# Mutating a minibinder against a Nitrospira DUF4258 protein

The target was a DUF4258 domain-containing protein from unclassified Nitrospira.

Target sequence: MATSPIENIIYASPEKLREIYKKSQYPKLIREGKLTREILKDNELDAERLNETDFPSGTRTQTIIYYDFSNAELYVKVHQYVLPNGNIAGSGKPDPKVIVHNGIRYCFASPGSDLLQQT

Starting binder: MEEILRKFGEVLEKAEKNGPDQVDVELKNGTLRIELVKDKDEDGDSSYEFLIFLFMKDGSISALLPSSDKEKAIEKALKQIEEFLKLL

Computed backbone of the complex, before any changes:
């Protein structure tokens, strides 16, 4: 029986999401090309955003999902800034924002957000 | 099909207001579940993730249908529902 991850949503800090991602099968599945990759957003940062950061002109903001069309249990959404030289900014790794893992949908919440409280 | 479209419209409206939502439609030979997750990113850009489930006596199937465009997401979801109904 297919499980519905929308019934089991947990909000998690960026650090928790990275931990879940590292321990999951997603890095292997992505490396092996076994998930469908789709770019949901790919935009060059405008002048306002460049002024708010130290990013060079030409930096792009990207949102990418990796998923299986037929299996709702396999889904991860990541965000990254891609520098003009093609490298990923910051840690050099994408930031997970949504992860479906063991039937639970883990969603990003900003540090200090009320969403990180268990209810 | 009229009941399905009505329930589809309900999930659209509720997900726009309240984040993720779902609805079940009982059919003669199974249950159709329509889920929508609308996410808004840090830049205010939205994405739409439909999940369509068909629960039958001998099993279930699902499809995950993401899009950054609302109208395209709706089109994909309705098309997938039509394909699943053919299995009944």
């Amino acid at each position: 029986m297919a499980t519905s991850p929308i019934e089991n949503i947990i909000y998690a800090s960026p650090e928790k999401l990275r931990e879940i991602y590292k321990k999951s099968q997603y890095p292997k599945l992505i490396r092996e090309g076994k998930l469908t990759r789709e770019i949901l957003k790919d935009n060059e940062l405008d002048a306002e955003r460049l002024n708010e950061t130290d990013f060079p002109s030409g930096t792009r903001t990207q949102t990418i999902i990796y998923y299986d069309f037929s299996n709702a249990e396999l889904y991860v959404k990541v965000h990254q800034y891609v520098l003009p030289n093609g490298n990923i900014a910051g840690s050099g790794k994408p930031d997970p924002k949504v992860i479906v893992h063991n039937g639970i949908r883990y969603c990003f919440a900003s540090p200090g957000s009320d969403l990180l409280q268990q209810t | 099909m009229e009941e399905i479209l009505r329930k589809f419209g309900e999930v659209l409206e509720k997900a726009e207001k309240n984040g993720p939502d779902q609805v079940d439609v009982e059919l003669k030979n199974g249950t159709l579940r329509i889920e929508l997750v609308k996410d808004k990113d840090e830049d205010g850009d939205s994405s739409y993730e439909f999940l369509i489930f068909l629960f039958m006596k001998d099993g279930s199937i699902s499809a995950l249908l993401p899009s950054s465009d609302k109208e395209k997401a709706i089109e994909k979801a309705l098309k997938q529902i039509e394909e699943f109904l053919k299995l009944l």

Binding was never measured; every structure and effect described here came from a computed prediction.

## Pro66 to Tyr, Ser68 to Leu

In a binder loop, Pro66 packed against target Ile65 and Tyr67, and Ser68 against target Leu40. The two mutations likely made a looser binder than the parent sequence, here the starting design. No reliable pose emerged, perhaps because the loop lacked room for larger side chains.

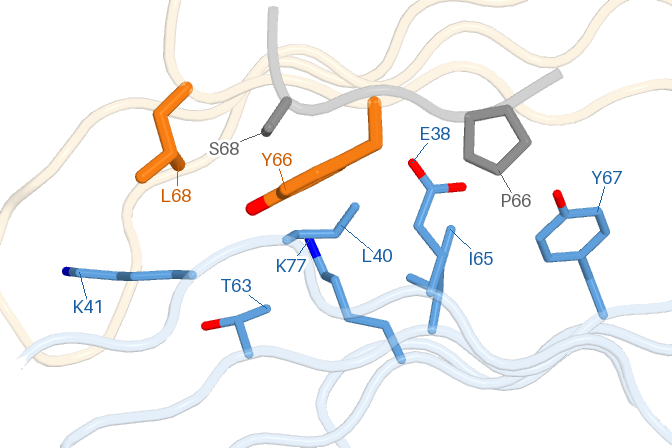
Pro66 to Tyr and Ser68 to Leu near target Leu40, Ile65 and Tyr67, with old side chains gray, new ones orange and target residues blue. Throughout, dashed lines are the polar contacts of just the one model drawn; some don't hold up in repeat predictions, and the text doesn't count them.

## Leu64 to Met, Ser68 to Ala

Leu64, on the binder's fourth strand, touched target Tyr67 and Tyr75 and shared a backbone hydrogen bond with target Phe69. Ser68 rested on target Leu40. For this binder, the pair was predicted to help binding, and it became the parent sequence. Met64 kept those contacts and added packing on Phe69, while Ala68 stayed on Leu40. Flexible methionine may have fitted the aromatic rings better, though either mutation could have been responsible.

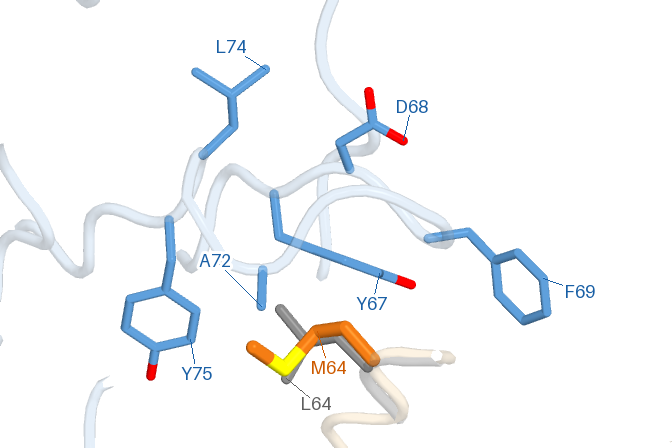
Leu64 to Met beside target Tyr67, Phe69 and Tyr75.

## Glu42 to Asp, Ala68 to Ser, Gln80 to Arg

The binder's loop residues Glu42 and Ala68 lay against target Phe108 and Leu40 respectively, and its helical Gln80 against target Phe69. In the prediction, this candidate greatly underperformed the parent sequence and could not be placed confidently. Shortening one side chain and making two more polar may have weakened packing on these hydrophobic residues.

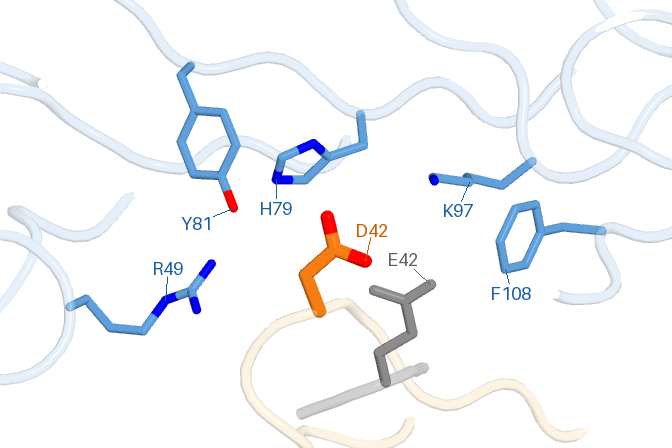
Glu42 to Asp near target Lys97 and Phe108.

## Val11 to Leu, Met64 to Phe

Val11, in the binder's first helix, had no steady target contact, whereas Met64 met target Tyr67, Phe69 and Tyr75. The modeling suggested that the mutations loosened binding sharply. The pose was uncertain, but a rigid ring may have been hard to accommodate among three others.

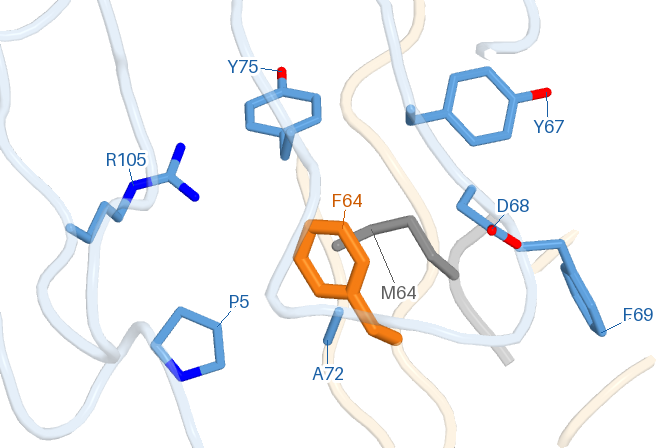
Met64 to Phe among target Tyr67, Phe69 and Tyr75.

## Arg33 to Leu, Glu35 to Arg, Glu42 to Ala, Ser60 to Asp

On the binder's second strand, Arg33 formed a salt bridge with target Glu7, and Glu35 hydrogen-bonded to target Ser4 and touched Ile6. Binder Glu42 met target Phe108, and Ser60 bonded to the backbone of target Ala2. These mutations likely made a far looser binder, with no dependable pose. All four altered charge, so the cause remained unclear.

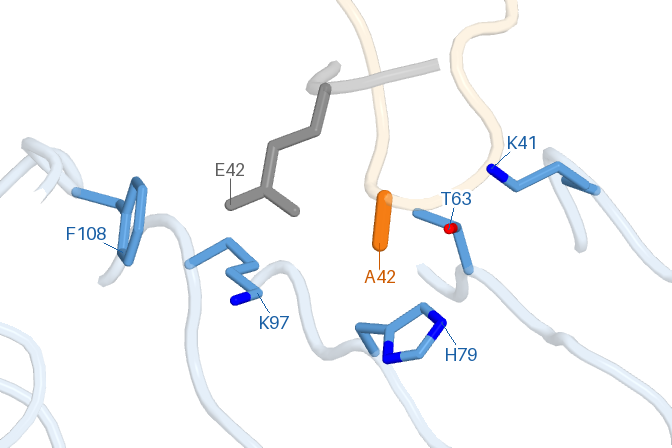
Glu42 to Ala near target Phe108, with the variant laid onto the earlier pose.

## Ala63 to Leu, Pro66 to Tyr, Gln80 to Arg

Binder Ala63 and Gln80 both touched target Phe69, while Pro66 sat on target Ile65 and Tyr67. This combination was predicted to hinder binding severely. No clear pose formed, possibly because three larger side chains crowded the same region.

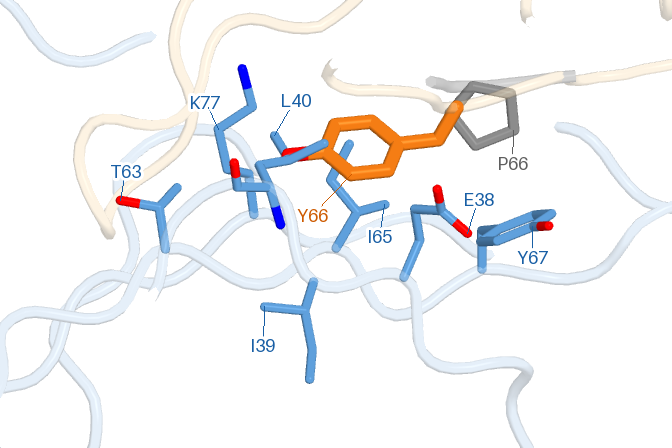
Pro66 to Tyr near target Ile65 and Tyr67, overlaid on the earlier pose.

## Leu36 to Ala, Phe53 to Tyr

Binder Leu36 only grazed target Ile6, and Phe53, on the third strand, packed against target Ala2, Thr3 and Ser4. The modeled candidate outperformed the parent sequence and replaced it. Ala36 made no steady contact, but Tyr53 now packed on target Ala72 and hydrogen-bonded to Glu73. Binder Ser62 also gained a bond to the Ala72 backbone, and Lys76 a salt bridge to target Glu38. Tyrosine's hydroxyl plausibly anchored the ring at this loop, though it was not tested alone.

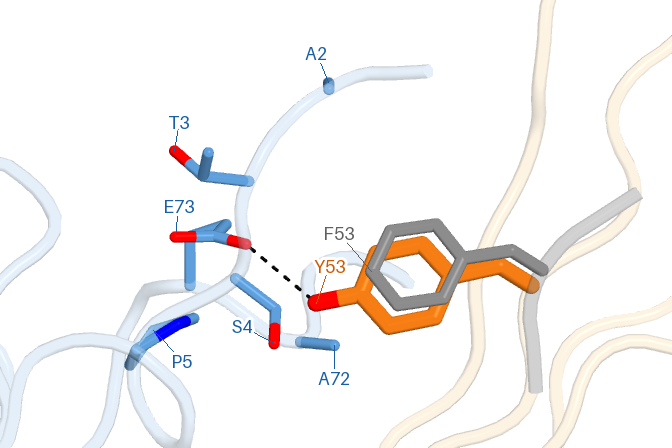
Phe53 to Tyr near target Ser4, Ala72 and Glu73.

## Pro20 to Tyr, Asp39 to Leu, Glu49 to Tyr, Leu51 to Ala

Binder Asp39 and Glu49 formed salt bridges with target Lys77 and Arg105, and Glu49 also bonded to Tyr75. Binder Pro20 covered target Ile6 and Ile9, and Leu51 touched target Ala72 and Tyr75. The prediction suggested much looser binding and gave no trustworthy pose. Removing both acids from a positive patch was one plausible cause.

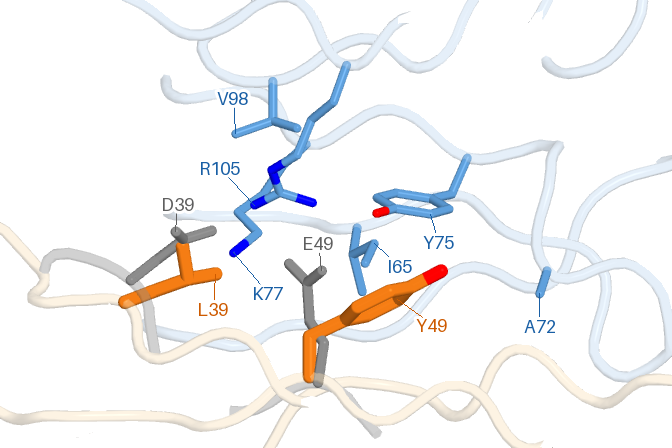
Glu49 to Tyr and Asp39 to Leu near target Lys77 and Arg105, overlaid on the earlier pose.

## Val37 to Ile, Ala63 to Ile

Binder Val37, on the second strand, brushed target Ile6 and Arg105, while Ala63 touched target Phe69. The pair likely made a much looser binder, whose placement was unresolved. As with leucine earlier, position 63 may have lacked space for a large side chain.

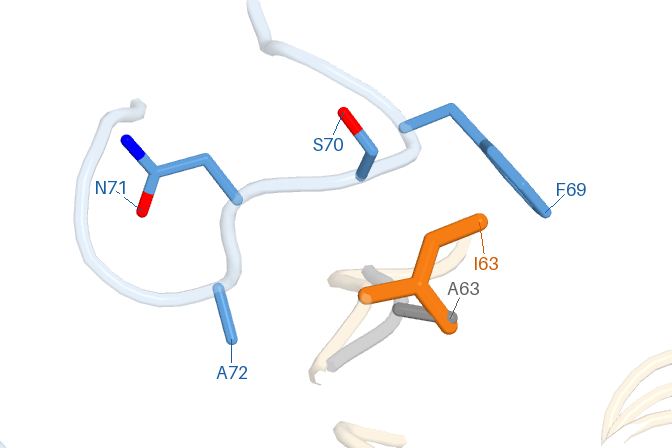
Ala63 to Ile near target Phe69, overlaid on the earlier pose.

## Pro20 to Ile, Glu35 to Lys, Met64 to Leu

Binder Pro20 and Glu35 both touched target Ile6, Glu35 bonded to target Ser4, and Met64 lay on target Tyr67 and Tyr75. These mutations were predicted to hinder binding greatly, leaving no convincing pose. Leu64 had supported a pose in the starting design, so the lost proline or the positive charge at 35 may have mattered more.

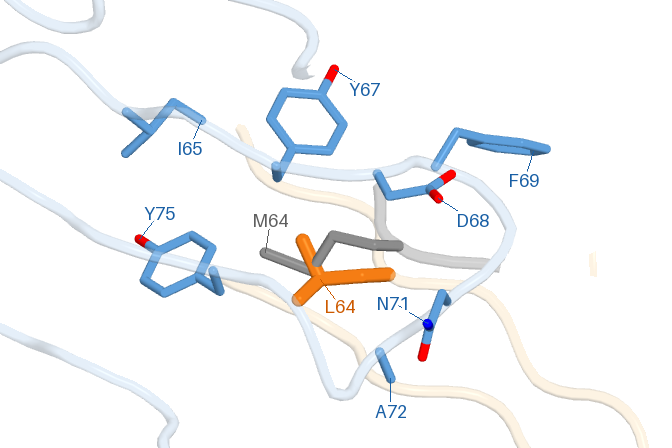
Met64 to Leu beside target Tyr67, Phe69 and Tyr75.

## Ala63 to Ser, Pro66 to Ala

Binder Ala63 met target Phe69, and Pro66 met target Ile65 and Tyr67. In the model, this candidate fell far short of the parent sequence and found no settled pose. Bulk could hardly be blamed, which hinted that proline's shape and rigidity mattered, or that position 63 disfavored a polar group.

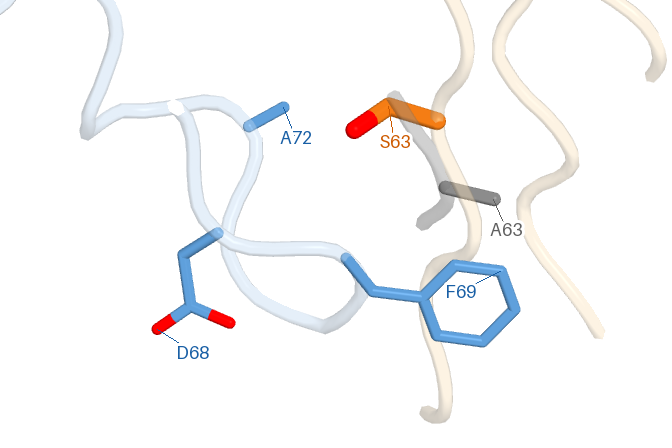
Ala63 to Ser near target Phe69.

## Gln22 to Met, Thr31 to Tyr, Asp39 to Ala, Phe55 to Ile

Gln22, on the binder's first strand, hydrogen-bonded to target Ser4 and Glu7. Binder Thr31 and Phe55 touched target Met1, and Asp39 paired with target Lys77 and Arg105. The modeling suggested that binding loosened markedly, with no reliable pose. Losing the amide at 22 or the charge at 39 could have removed important polar contacts.

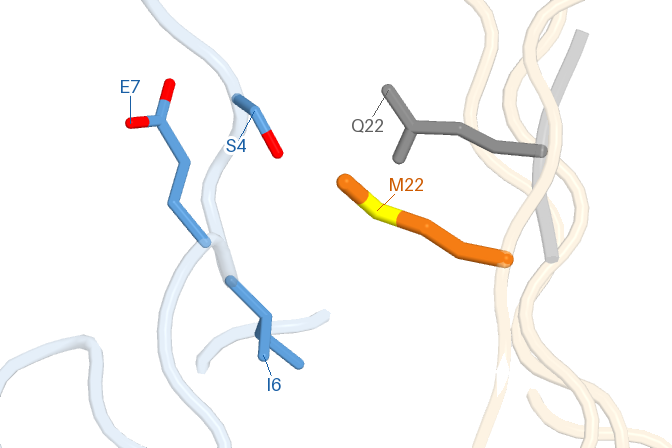
Gln22 to Met near target Ser4, Ile6 and Glu7.

## Asp39 to Tyr, Ser62 to Gln

Binder Asp39 bridged target Lys77 and Arg105, and Ser62 bonded to the backbone of target Ala72. The mutations likely made a far looser binder, and its pose was uncertain. Tyrosine could not supply the charge, and glutamine may have been too long for the backbone bond.

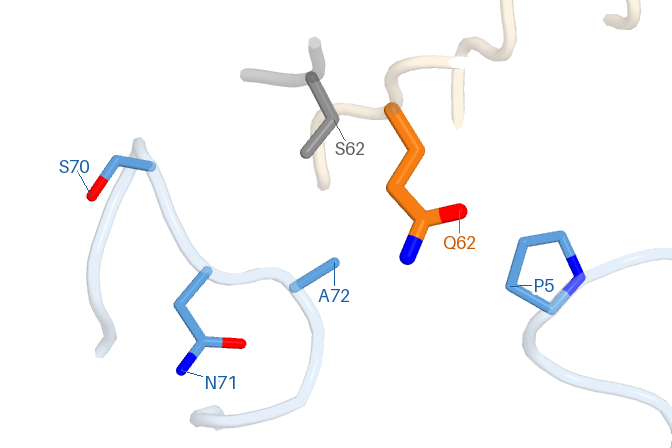
Ser62 to Gln near target Asn71 and Ala72.

## Lys14 to Glu, Glu35 to Ser, Val37 to Ile, Leu65 to Gly

The binder's helical Lys14 had no steady contact, and its Glu35 engaged target Ser4 and Ile6. Binder Val37 grazed target Ile6 and Arg105, and Leu65 packed on target Phe69. Together the mutations were predicted to help binding, and they were carried forward.

Ile37 packed more fully on Ile6 and Arg105, while Glu14, Ser35 and Gly65 made only glancing contacts. Binder Met64 gained target Ala72, although Glu49 lost its bridge to target Lys77. Isoleucine's extra carbon may have filled a gap. Its presence here also pointed to Ile63 as the likelier problem in the earlier pairing.

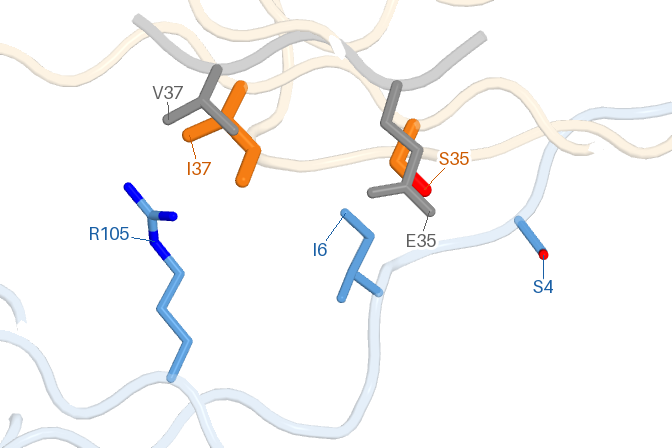
Val37 to Ile and Glu35 to Ser near target Ser4, Ile6 and Arg105.

## Met64 to Trp, Ser67 to Thr

Binder Met64 packed on target Tyr67, Ala72 and Tyr75 and bonded to the Phe69 backbone. Binder Ser67 skimmed target Glu38 and Leu40. The modeled candidate greatly underperformed the parent sequence. Trp64 reached target Ile65 and kept both tyrosines, but lost Ala72 and the backbone bond, while Thr67 made no steady contact. Binder Tyr53 also lost its bond to target Glu73, suggesting that the large ring displaced the binder.

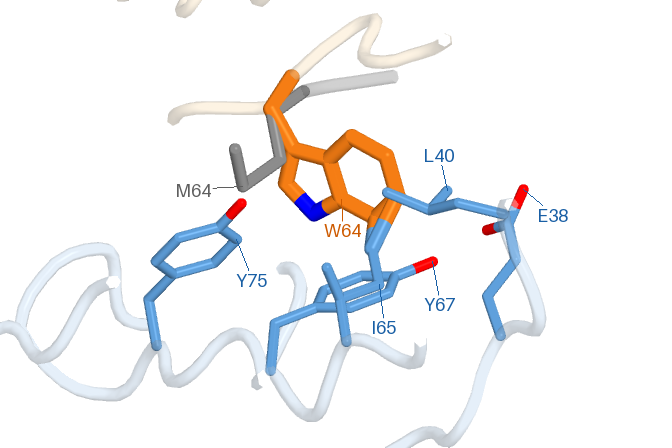
Met64 to Trp near target Ile65, Tyr67 and Tyr75, with the old binder laid onto the new pose.

## Gly30 to Ala, Lys40 to Val, Ser47 to Thr

Gly30 and Lys40, on the binder's second strand, had no steady target contacts. Ser47, on its third, touched target Leu40 and hydrogen-bonded to Lys77. The modeled complex suggested tighter binding, making this the new parent sequence. The contacts were unchanged and did not explain the gain. Valine and threonine favor strands, so they may have steadied the sheet.

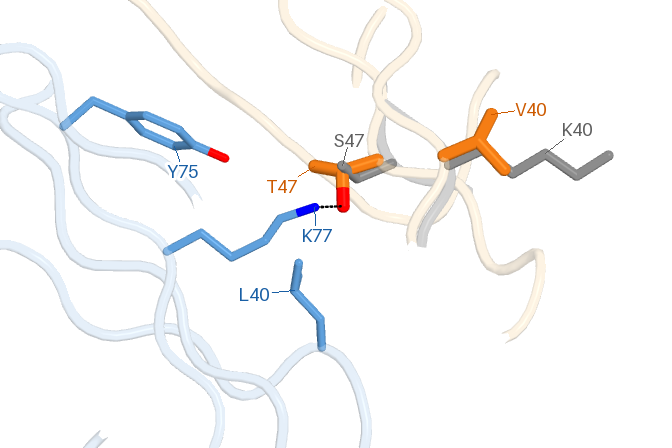
Ser47 to Thr and Lys40 to Val, with target Leu40, Tyr75 and Lys77.

## Asp39 to Arg, Glu42 to Gln, Leu51 to Arg

Binder Asp39 paired with target Lys77, Glu42 touched target Phe108, and Leu51 touched target Ala72. These mutations likely made a much looser binder, with no credible pose. Removing two acids and adding two arginines probably brought repulsion from target Lys77 and Arg105.

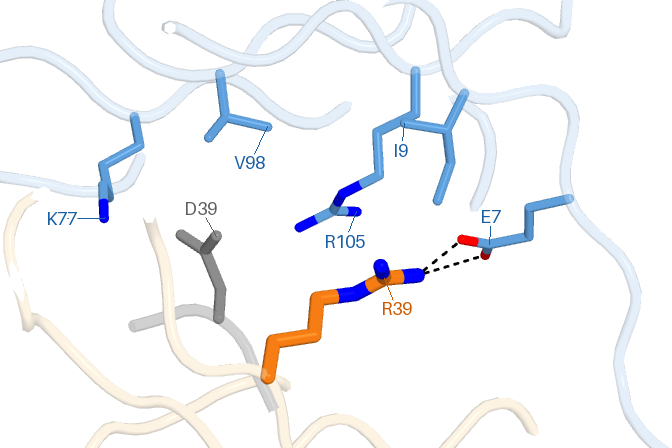
Asp39 to Arg near target Lys77 and Arg105.

## Asp45 to Glu, Tyr53 to Arg

Binder Asp45 formed a salt bridge with target Lys41, while Tyr53 packed on target Ala72 and bonded to Glu73. The pair was predicted to hinder binding strongly. Glu45 still touched Lys41 but lost the bridge, and Arg53 only brushed Glu73. Suitable charges apparently could not compensate for altered length and shape.

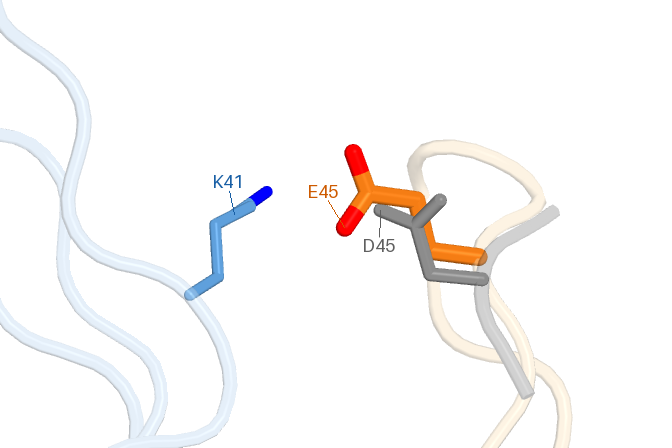
Asp45 to Glu beside target Lys41.

## What the predictions favored

The best design came from the candidate that added Ala30, Val40 and Thr47. It also retained Glu14, Ser35, Ala36, Ile37, Tyr53, Met64, Gly65 and Ala68. Its interface was confidently modeled, and its predicted binding was far better than the starting design's.

Final binder: MEEILRKFGEVLEEAEKNGPDQVDVELKNATLRISAIKDVDEDGDSTYEFLIYLFMKDGSISAMGPSADKEKAIEKALKQIEEFLKLL

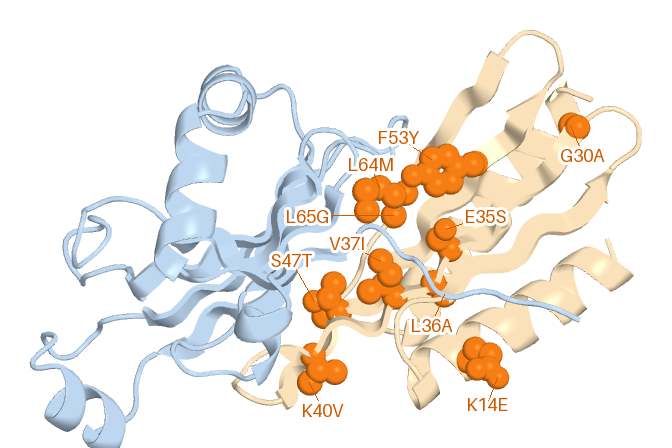
The final complex, with the target pale blue, the binder pale orange and side chains that differ from the start as orange spheres.

Because mutations always came in groups, each preference remained an inference. The predictions favored acids facing the target's positive residues: binder Asp39 at Lys77, Glu49 at Arg105, and Asp41, Asp43 and Asp45 at Lys41. Every candidate that replaced Asp39 fared much worse.

Against target Tyr67 and Tyr75, they favored flexible Met64 and compact Pro66, with a backbone bond from Met64 to target Phe69. Binder Pro20 and Ile37 covered target Ile6, and Gln22 paired with the backbone of target Ser4. Hydroxyl-bearing side chains suited binder positions 47, 53 and 62, which bonded to target Lys77, Glu73 and the Ala72 backbone respectively.

The predictions argued against aromatic rings at binder position 64, replacing Ala63 or either interface proline, and positive charge at positions 35, 39 or 51.